Designing an antibody against a DjlA N-terminal domain protein

The target is a co-chaperone DjlA N-terminal domain-containing protein from Sedimentibacter, possibly just one domain of the full protein. Its binding site spans several helices and their connecting loops, and offers hydrophobic side chains, exposed backbone and charged groups.

Target sequence: MHKEEKNNYLQAIMFIVSCDGVISGEEITALKNIAGHMGITMDKVNMLTEEVAEGKALKNILSRIKNRQTKLQLIYDLVSICHADGEYSEIERKSMERVTKLLKVEAEKLVEIEGIVNEHIEFNKKTKQVLEVSNEA

The binder is an antibody Fv, made of a heavy and a light variable domain.

Starting design: VH: QVQLVQSGAEVKKPGASVKVSCKASGYTFTGYNIHWVRQAPGQGLEWVGWINHALDLDFYAQKFRGRVTMTRDTSISTAYMELSRLRSDDTAVYYCARELIRFLVVFLDYWGRGTLVTVSS VL: QAVLTQPPSVSGAPGQRVTISCTGSSSNIGYMVYVHWYQQLPGTAPKLLIYGNNKRPSGVPDRFSGSKSGTSASLAITGLQAEDEADYYCQSVDKKRSEQVFGGGTQLTVL

A model of the two together, with the target as the first chain:
Amino acid sequence: MHKEEKNNYLQAIMFIVSCDGVISGEEITALKNIAGHMGITMDKVNMLTEEVAEGKALKNILSRIKNRQTKLQLIYDLVSICHADGEYSEIERKSMERVTKLLKVEAEKLVEIEGIVNEHIEFNKKTKQVLEVSNEA
Amino acid sequence: QVQLVQSGAEVKKPGASVKVSCKASGYTFTGYNIHWVRQAPGQGLEWVGWINHALDLDFYAQKFRGRVTMTRDTSISTAYMELSRLRSDDTAVYYCARELIRFLVVFLDYWGRGTLVTVSS
Amino acid sequence: QAVLTQPPSVSGAPGQRVTISCTGSSSNIGYMVYVHWYQQLPGTAPKLLIYGNNKRPSGVPDRFSGSKSGTSASLAITGLQAEDEADYYCQSVDKKRSEQVFGGGTQLTVL
């Protein structure tokens, strides 16, 4: 992924995590983890947050992401982050529909990704429940 | 210089509708979301809803759903809020405010002067 | 009643320090991750005073400061001046409803 695509990727995440008027600590942590996996420094993350604050158009940001696998990974990351605070709100779901459309990805793929994210969350819950009793102390 | 210029005061009868305008200048209108907040006389601030330009979404507080519509005309950098089936307890000053994100923090950095809507028989 | 609880009024003499509290009113209102503060002078629109718990926008004097601990936030005003006489509102979000939430407001009187 080119450097500019990495920047646009993170900016897309920042737009979605702010769609309900707040960016939670869990969402910030998720953004920082994604940036770290992409090799993006914290100074650069801070610079990108300032560019979002200056009203960079989402449509322009998303149009620079061309690769289908990158688009699908972005949608997956976005849906996963929307669940990070325990809620996948109506406005977050509507926002994901709009982002998916702007990325020119079919709506059926979003539904598939949402399903996989839900399954992952349920798996993690069951895993914690099974293990938690044995390690109470 | 960021400015949000709102339409003038309105007097309405119960059951009518009102449409308040908010004209933005000094910044790229479509780059920032607009919120609407009202304040009844002697009361606090109450959030009505917002326009998300980037996502082309409007979202309203549950209290106002079914009675409020928020629209925009990007050609003249103007946001609108229309409230229908007015009641006397809708009497308030209606503010528009610009959303800003700074360091991943979302807040309202500039406010219009407000539009007084009086609902009386 | 607002989901964020503020005292209805506070007062102080010129030069003194006052604090205004803002407390989440119930455990399930959503996140109180970031709290913002607005000053409303009589007959005027609200003006942003503090954002992100403790950050001042350009033009706000450093005698205004904010803090947050758990589900409570505080606005402090030092060196109190007559022009600080205003209403002060905290703001956060109800994450479950995706709604902005304001405190009930605090009327500051300068004696």

Whether a mutation raises or lowers binding is a computed prediction, as is every structure, and none has been checked by measurement. Binder residues are labelled heavy or light, and numbering runs sequentially along each chain. Each mutant is compared with the current lead, which at first is the starting design.

1. Heavy Tyr32→Asn with heavy Leu104→Phe gives a poorer predicted binder. In the lead, heavy Tyr32 of CDR-H1 rests on target Ala53 and Glu54 and hydrogen-bonds to their backbone, while heavy Leu104 of CDR-H3 sits on a hydrophobic patch formed by target Met14, Ile28 and Leu31. The mutant cannot be placed reliably on the target. Losing the broad ring at heavy 32 may cost packing, but the two effects cannot be separated.

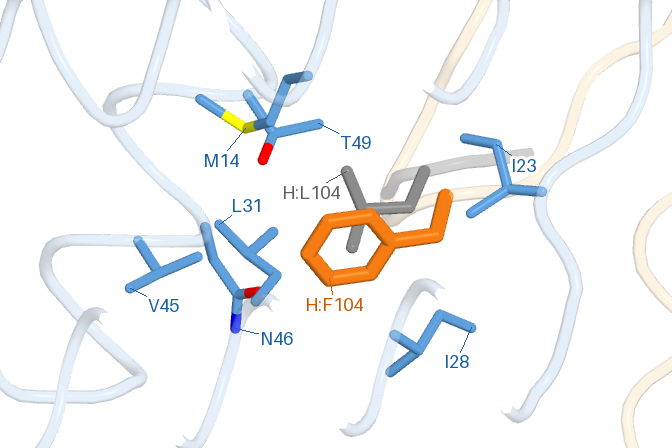
Heavy Leu104→Phe is shown with the old side chain gray, the new one orange, and target residues including Met14, Ile28 and Leu31 blue. These views use one predicted model apiece and draw its polar contacts as dashes; some don't hold up in repeat predictions, and the text doesn't count them.

2. With heavy Arg102→Leu and heavy Leu104→Tyr, predicted binding is greatly reduced. Heavy Arg102, also in CDR-H3, only grazes target Ala53. The pair removes a positive charge from the loop and offers the hydrophobic patch an aromatic ring. No dependable bound structure emerges, so contacts cannot tell us which change matters.

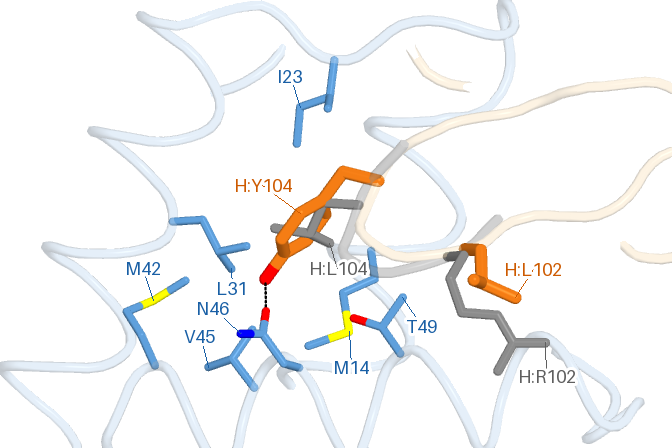
Heavy Leu104→Tyr and Arg102→Leu are shown with target Met14, Ile23, Leu31 and Thr49.

3. The mutant carrying heavy Ala54→Trp and heavy Leu57→Ala is expected to be a much weaker binder. Both positions lie in CDR-H2, where the alanine touches target Phe15 and Leu58 and the leucine lies along target Lys94, Ser95 and Arg98. Lysine and arginine have long hydrocarbon stems that suit a leucine neighbour. The new geometry is uncertain, but alanine may be too short to reach those stems, or tryptophan too bulky for its own site.

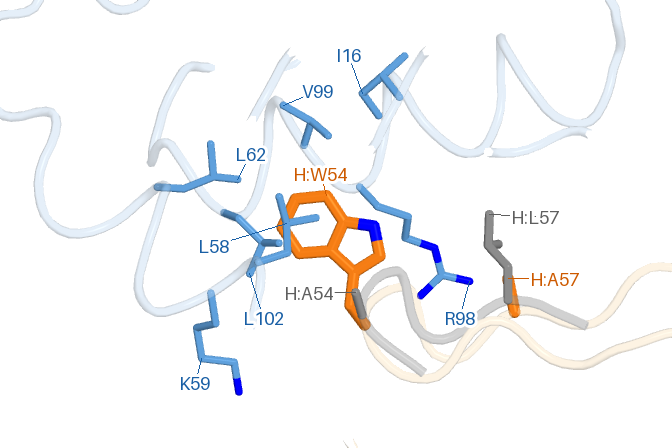
Heavy Ala54→Trp and Leu57→Ala are overlaid on the lead's pose, near target Ile16, Leu58, Arg98 and Val99.

4. Heavy Gly31→Arg together with heavy Leu104→Ile is computed to be strongly unfavorable. Heavy Gly31 of CDR-H1 makes only glancing contact with target Gly55. Arginine adds bulk and charge there, while isoleucine moves the branch point at heavy 104 nearer the backbone. Either could disturb the fit, and the modelled complex is too uncertain to choose between them.

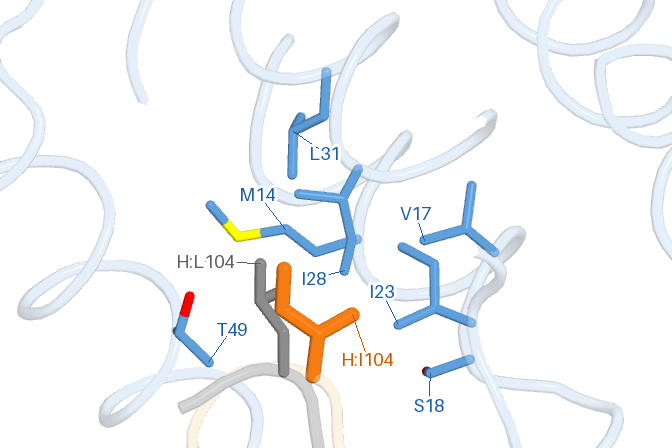
Heavy Leu104→Ile is shown among target Met14, Ile23, Ile28 and Leu31.

5. Pairing heavy Leu104→Tyr with light Lys96→Gln reduces predicted binding. Light Lys96 of CDR-L3 just brushes target Glu87, so neutralizing it might weaken a loose electrostatic attraction. The mutant's placement is unresolved, and the tyrosine again comes with a second mutation, leaving its own effect unknown.

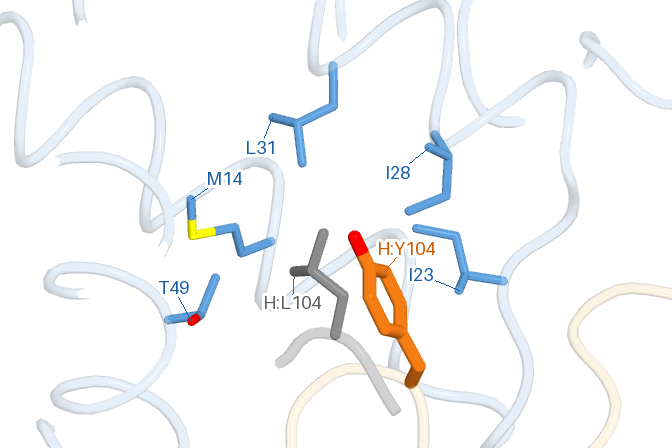
Heavy Leu104→Tyr appears beside target Met14, Ile23, Ile28, Leu31 and Thr49.

6. Heavy Leu55→Gly alone makes a far poorer predicted binder. This CDR-H2 leucine nestles against target Ile16, Leu58 and Ser95, bridging separate stretches of the target chain. Although no trustworthy structure results, the loss belongs to one mutation. Glycine probably gives up hydrophobic packing and may also loosen the loop.

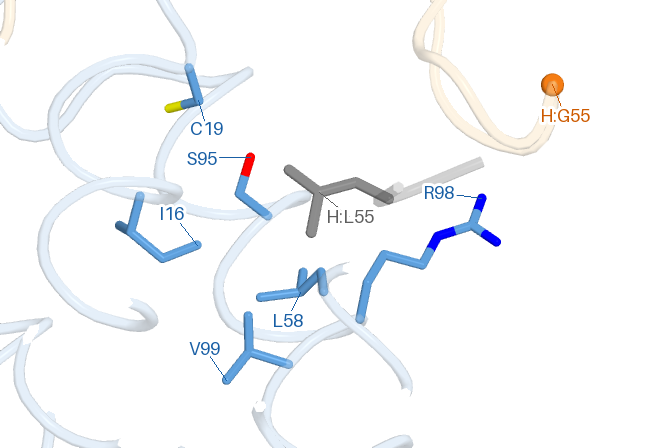
Heavy Leu55→Gly is superimposed on the lead's pose, with target Ile16, Leu58 and Ser95 nearby.

7. Predicted binding falls sharply with heavy Gly31→Asn and heavy Leu57→Trp. The first adds a polar side chain beside target Gly55, and the second puts a rigid double ring where leucine follows the helix bearing target Lys94 and Arg98. A shape mismatch is plausible, though there are no reliable new contacts to confirm it.

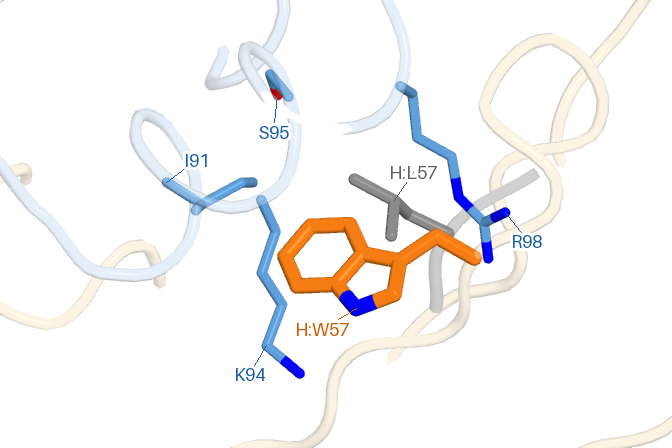
Heavy Leu57→Trp is shown against target Ile91, Lys94, Ser95 and Arg98.

8. Combining heavy Leu57→Arg with heavy Leu104→Tyr is expected to give a much weaker binder. Arginine would bring positive charge close to target Lys94 and Arg98, so repulsion is a reasonable guess. It remains a guess, because the binding mode is unsettled and heavy 104 changes too.

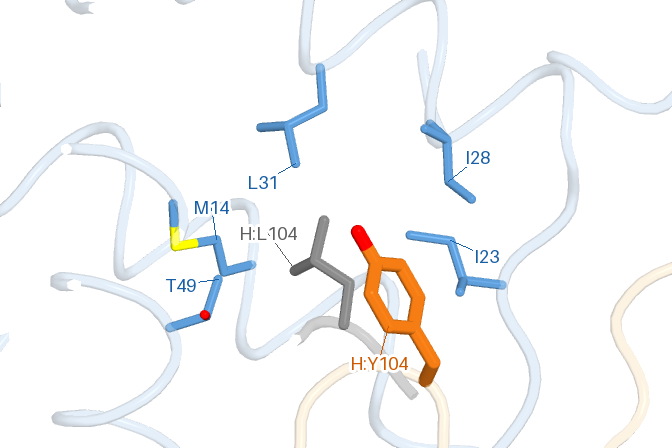
Target Met14, Ile23, Ile28, Leu31 and Thr49 are drawn around heavy Leu104→Tyr.

9. Heavy Ala54→Lys plus heavy Leu57→Tyr is computed to be highly unfavorable. Lysine introduces a charge beside hydrophobic target Phe15 and Leu58, tyrosine replaces the leucine on the target helix, and no clear arrangement is found. Alanine, tryptophan, arginine and tyrosine at heavy 57 all accompany large predicted losses. This suggests that leucine suits the position, although none is tested alone.

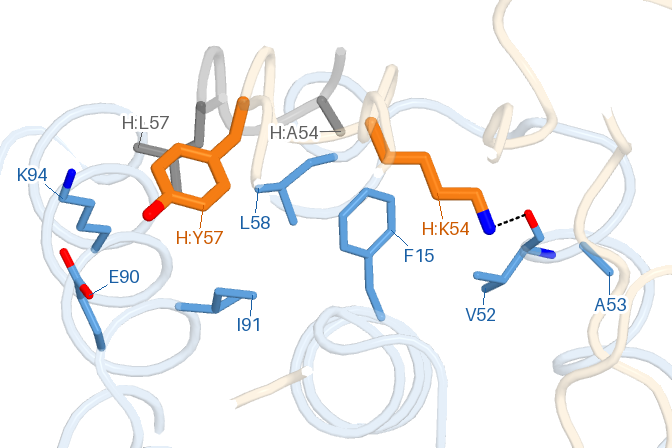
Heavy Leu57→Tyr and Ala54→Lys are shown with target Phe15, Leu58, Ile91 and Lys94.

10. Heavy Tyr32→Phe with heavy Val106→Ile gives a better predicted binder, and both mutations pass into the current lead. Phenylalanine keeps the packing on target Ala53 and Glu54 but, lacking a hydroxyl, gives up the hydrogen bonding to their backbone. In CDR-H3, isoleucine retains valine's contacts with target Gly21, Val22 and Ile23 and also reaches Ser18. Elsewhere, heavy Leu55 loses touch with target Ile16. The extra carbon at heavy 106 may fill space beside the target loop, though neither mutation can be credited separately.

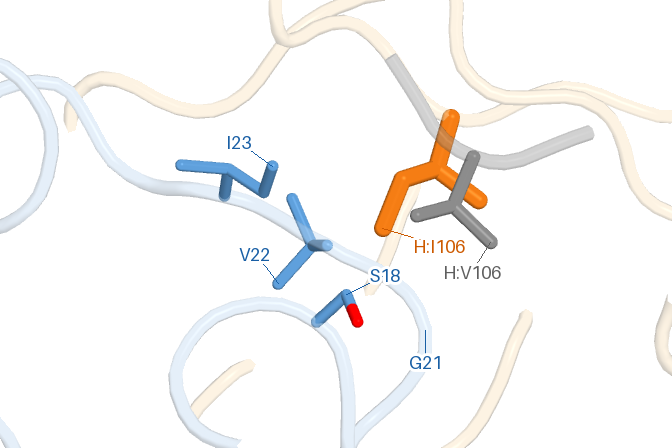
Heavy Val106→Ile is shown beside target Ser18, Gly21, Val22 and Ile23.

11. With heavy Ile106→Val and light Tyr34→Phe, predicted binding is greatly reduced. Valine still meets target Gly21 and Ile23 but loses Ser18 and Val22, while heavy Leu55 regains target Ile16. At light 34, in CDR-L1, either ring leans on target Ile28. The contacts point toward the shorter side chain at heavy 106 as the cause, but the missing light-chain hydroxyl could also contribute.

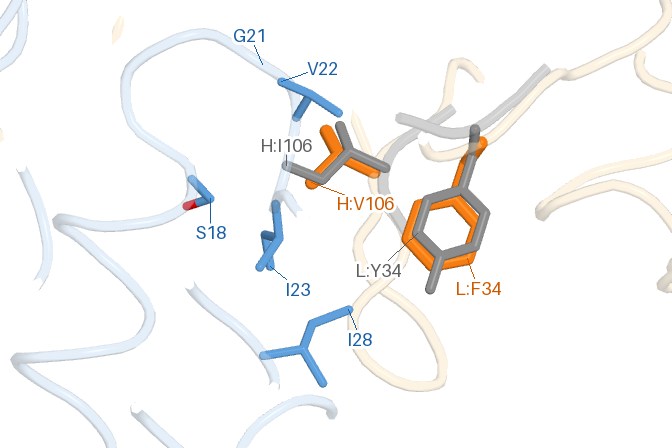
Heavy Ile106→Val and light Tyr34→Phe appear with target Ser18, Gly21, Val22, Ile23 and Ile28.

12. The single mutation heavy Leu104→Asp is expected to give a far weaker binder. In the current lead, the leucine contacts target Met14, Ile23, Ile28 and Leu31, whereas aspartate keeps only the isoleucines. Nearby, heavy Phe103 gains target Ile28 and heavy Ile101 loses target Thr49. A short, charged side chain probably covers this patch poorly, and sheds water without finding a compensating partner.

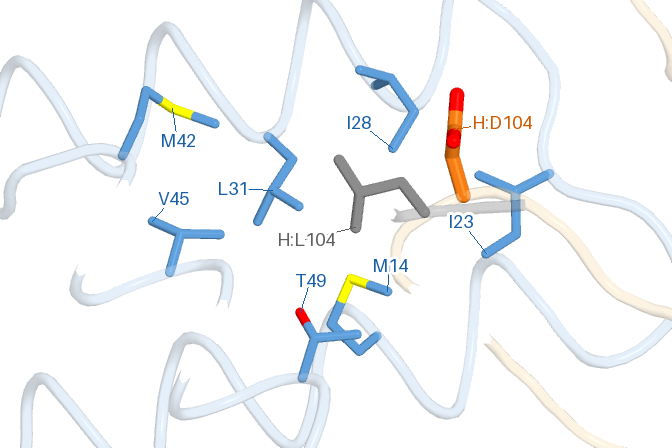
Heavy Leu104→Asp is shown facing target Met14, Ile23, Ile28 and Leu31.

13. Heavy Leu104→Trp alongside light Val93→Ile yields a much poorer predicted binder. Both enlarge side chains that already touch the target, one at the hydrophobic patch and the other, in CDR-L3, at target Val22. Crowding at either place is possible, but the model offers no credible complex in which to check.

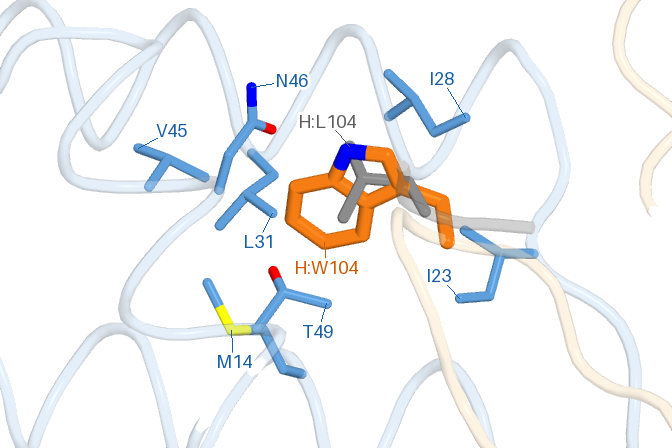
Heavy Leu104→Trp is drawn with target Met14, Ile28, Leu31, Asn46 and Thr49.

14. Heavy Gly31→Leu by itself is computed to be strongly unfavorable. Glycine only skims target Val52, Ala53 and Gly55, while leucine settles against Gly55 and Ala57. Heavy Phe32 also gains target Gly55, and light Ser98 touches and hydrogen-bonds to target Asp20. However, heavy Trp50 loses target Ile91 and heavy Leu104 loses target Met14. The antibody may be shifting to accommodate the leucine, at the expense of more valuable hydrophobic contacts.

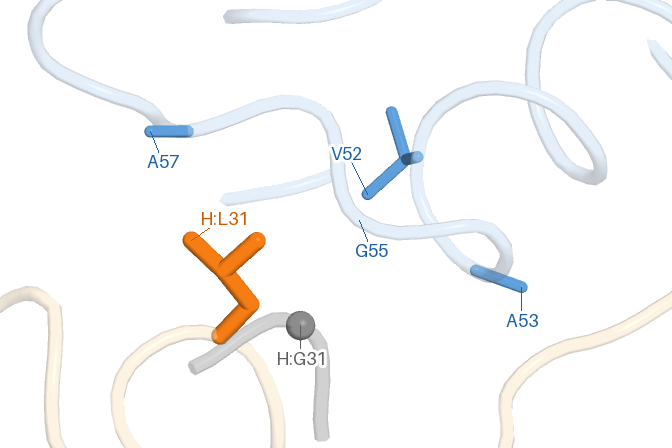
Heavy Gly31→Leu is shown next to target Val52, Ala53, Gly55 and Ala57.

15. Heavy Ile101→Ser and heavy Phe103→Ser together lower predicted binding steeply. In the lead, the isoleucine rests on target Thr49 and the phenylalanine hardly reaches target Asn46. These modest contacts do not explain so large a loss, and the mutant has no well-defined placement. The large side chains may help hold CDR-H3 in shape.

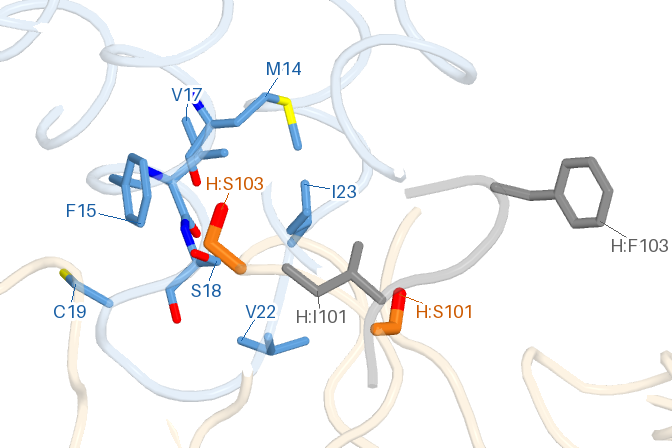
Heavy Phe103→Ser and Ile101→Ser are laid over the lead's pose, with target Met14, Phe15, Ser18 and Ile23.

16. With heavy Ala54→Gln and heavy Leu104→Tyr, predicted binding is improved, and this mutant becomes the current lead. Glutamine keeps alanine's contacts with target Phe15 and Leu58, adds Ala57, and hydrogen-bonds to the backbone of Lys56 and Leu58. Its neutral amide can both donate and accept, which suits exposed backbone. Tyrosine covers target Met14, Ile23, Ile28 and Leu31, as leucine does, and extends to Thr49. Meanwhile, heavy Phe32 trades target Ala53 for Gly55, heavy Trp50 loses target Asp20, and heavy Ile101 loses target Thr49. The same tyrosine accompanies predicted losses in mutants 2, 5 and 8, so either glutamine supplies the gain or the tyrosine's value depends on the residues that come with it.

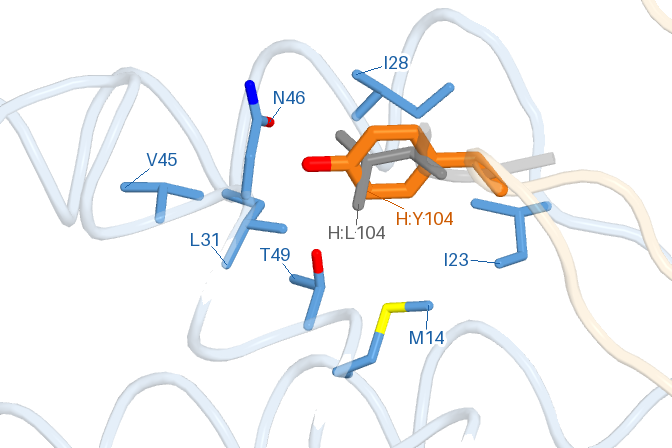
Heavy Leu104→Tyr is shown among target Met14, Ile23, Ile28, Leu31, Asn46 and Thr49.

17. Heavy Gly31→Leu, made on this lead, is expected to give a stronger binder and is kept. A faint contact with target Gly55 again becomes packing against Gly55 and Ala57. In contrast to mutant 14, nothing is lost elsewhere: heavy Phe103 gains target Glu50, and heavy Tyr104 forms a hydrogen bond to target Thr49. The two backgrounds differ only at heavy 54 and 104, so one or both of those residues apparently let the interface accept the leucine.

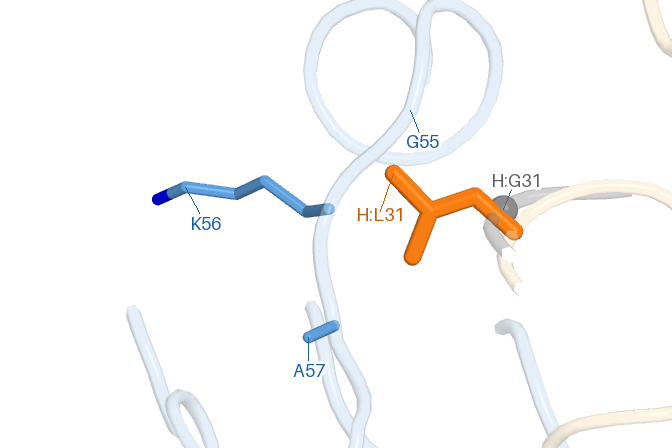
Heavy Gly31→Leu is shown beside target Gly55, Lys56 and Ala57.

Mutant 17 is the best design overall and a far better predicted binder than the start, with a confidently modelled interface. It carries heavy Gly31→Leu, Tyr32→Phe, Ala54→Gln, Leu104→Tyr and Val106→Ile, and its light chain is unchanged.

Final design: VH: QVQLVQSGAEVKKPGASVKVSCKASGYTFTLFNIHWVRQAPGQGLEWVGWINHQLDLDFYAQKFRGRVTMTRDTSISTAYMELSRLRSDDTAVYYCARELIRFYVIFLDYWGRGTLVTVSS VL: QAVLTQPPSVSGAPGQRVTISCTGSSSNIGYMVYVHWYQQLPGTAPKLLIYGNNKRPSGVPDRFSGSKSGTSASLAITGLQAEDEADYYCQSVDKKRSEQVFGGGTQLTVL

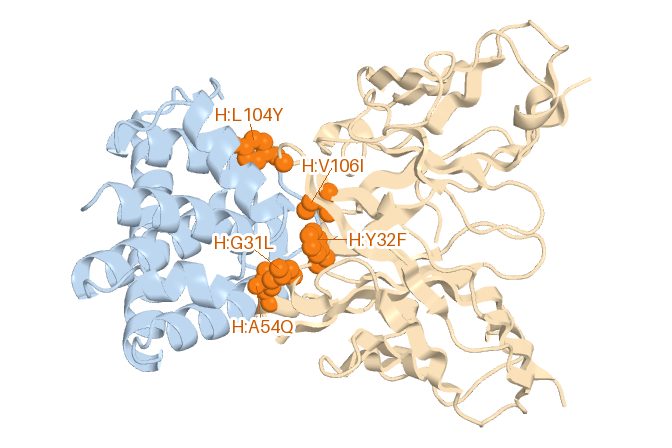
The whole final complex is shown with the target pale blue, the binder pale orange, and side chains that differ from the start as orange spheres.

The predictions favor hydrophobic packing supported by well-placed polar groups. In CDR-H3, that means isoleucine at heavy 106 against target Ser18 and the Gly21 to Ile23 loop, and a large uncharged residue at heavy 104 over target Met14, Ile23 and Ile28. In the final model, tyrosine there also hydrogen-bonds to target Asn46 and Thr49, though it appears in improved designs only alongside heavy Gln54. That glutamine engages the backbone of target Lys56 and Leu58. The neighbouring stretch, target Glu54 to Ala57, takes an aromatic ring at heavy 32 and, once heavy Gln54 and Tyr104 are present, a leucine at heavy 31.

The favored designs keep leucines at heavy 55 and 57, against target Leu58 and the helix bearing target Lys94 and Arg98. Heavy Trp50 and Phe59 cover target Ile91, and light Lys95 forms salt bridges with target Asp20 and Asp85, although no mutant tests these residues.

The predictions argue most directly against aspartate at heavy 104 and glycine at heavy 55. Paired mutations also caution against replacing heavy Leu57, placing tryptophan or lysine at heavy 54, or reducing heavy Ile101 and Phe103 to serine. Because the same mutation at heavy 31 is computed to hurt one lead and help another, a rejected mutation can deserve a second look after the interface changes.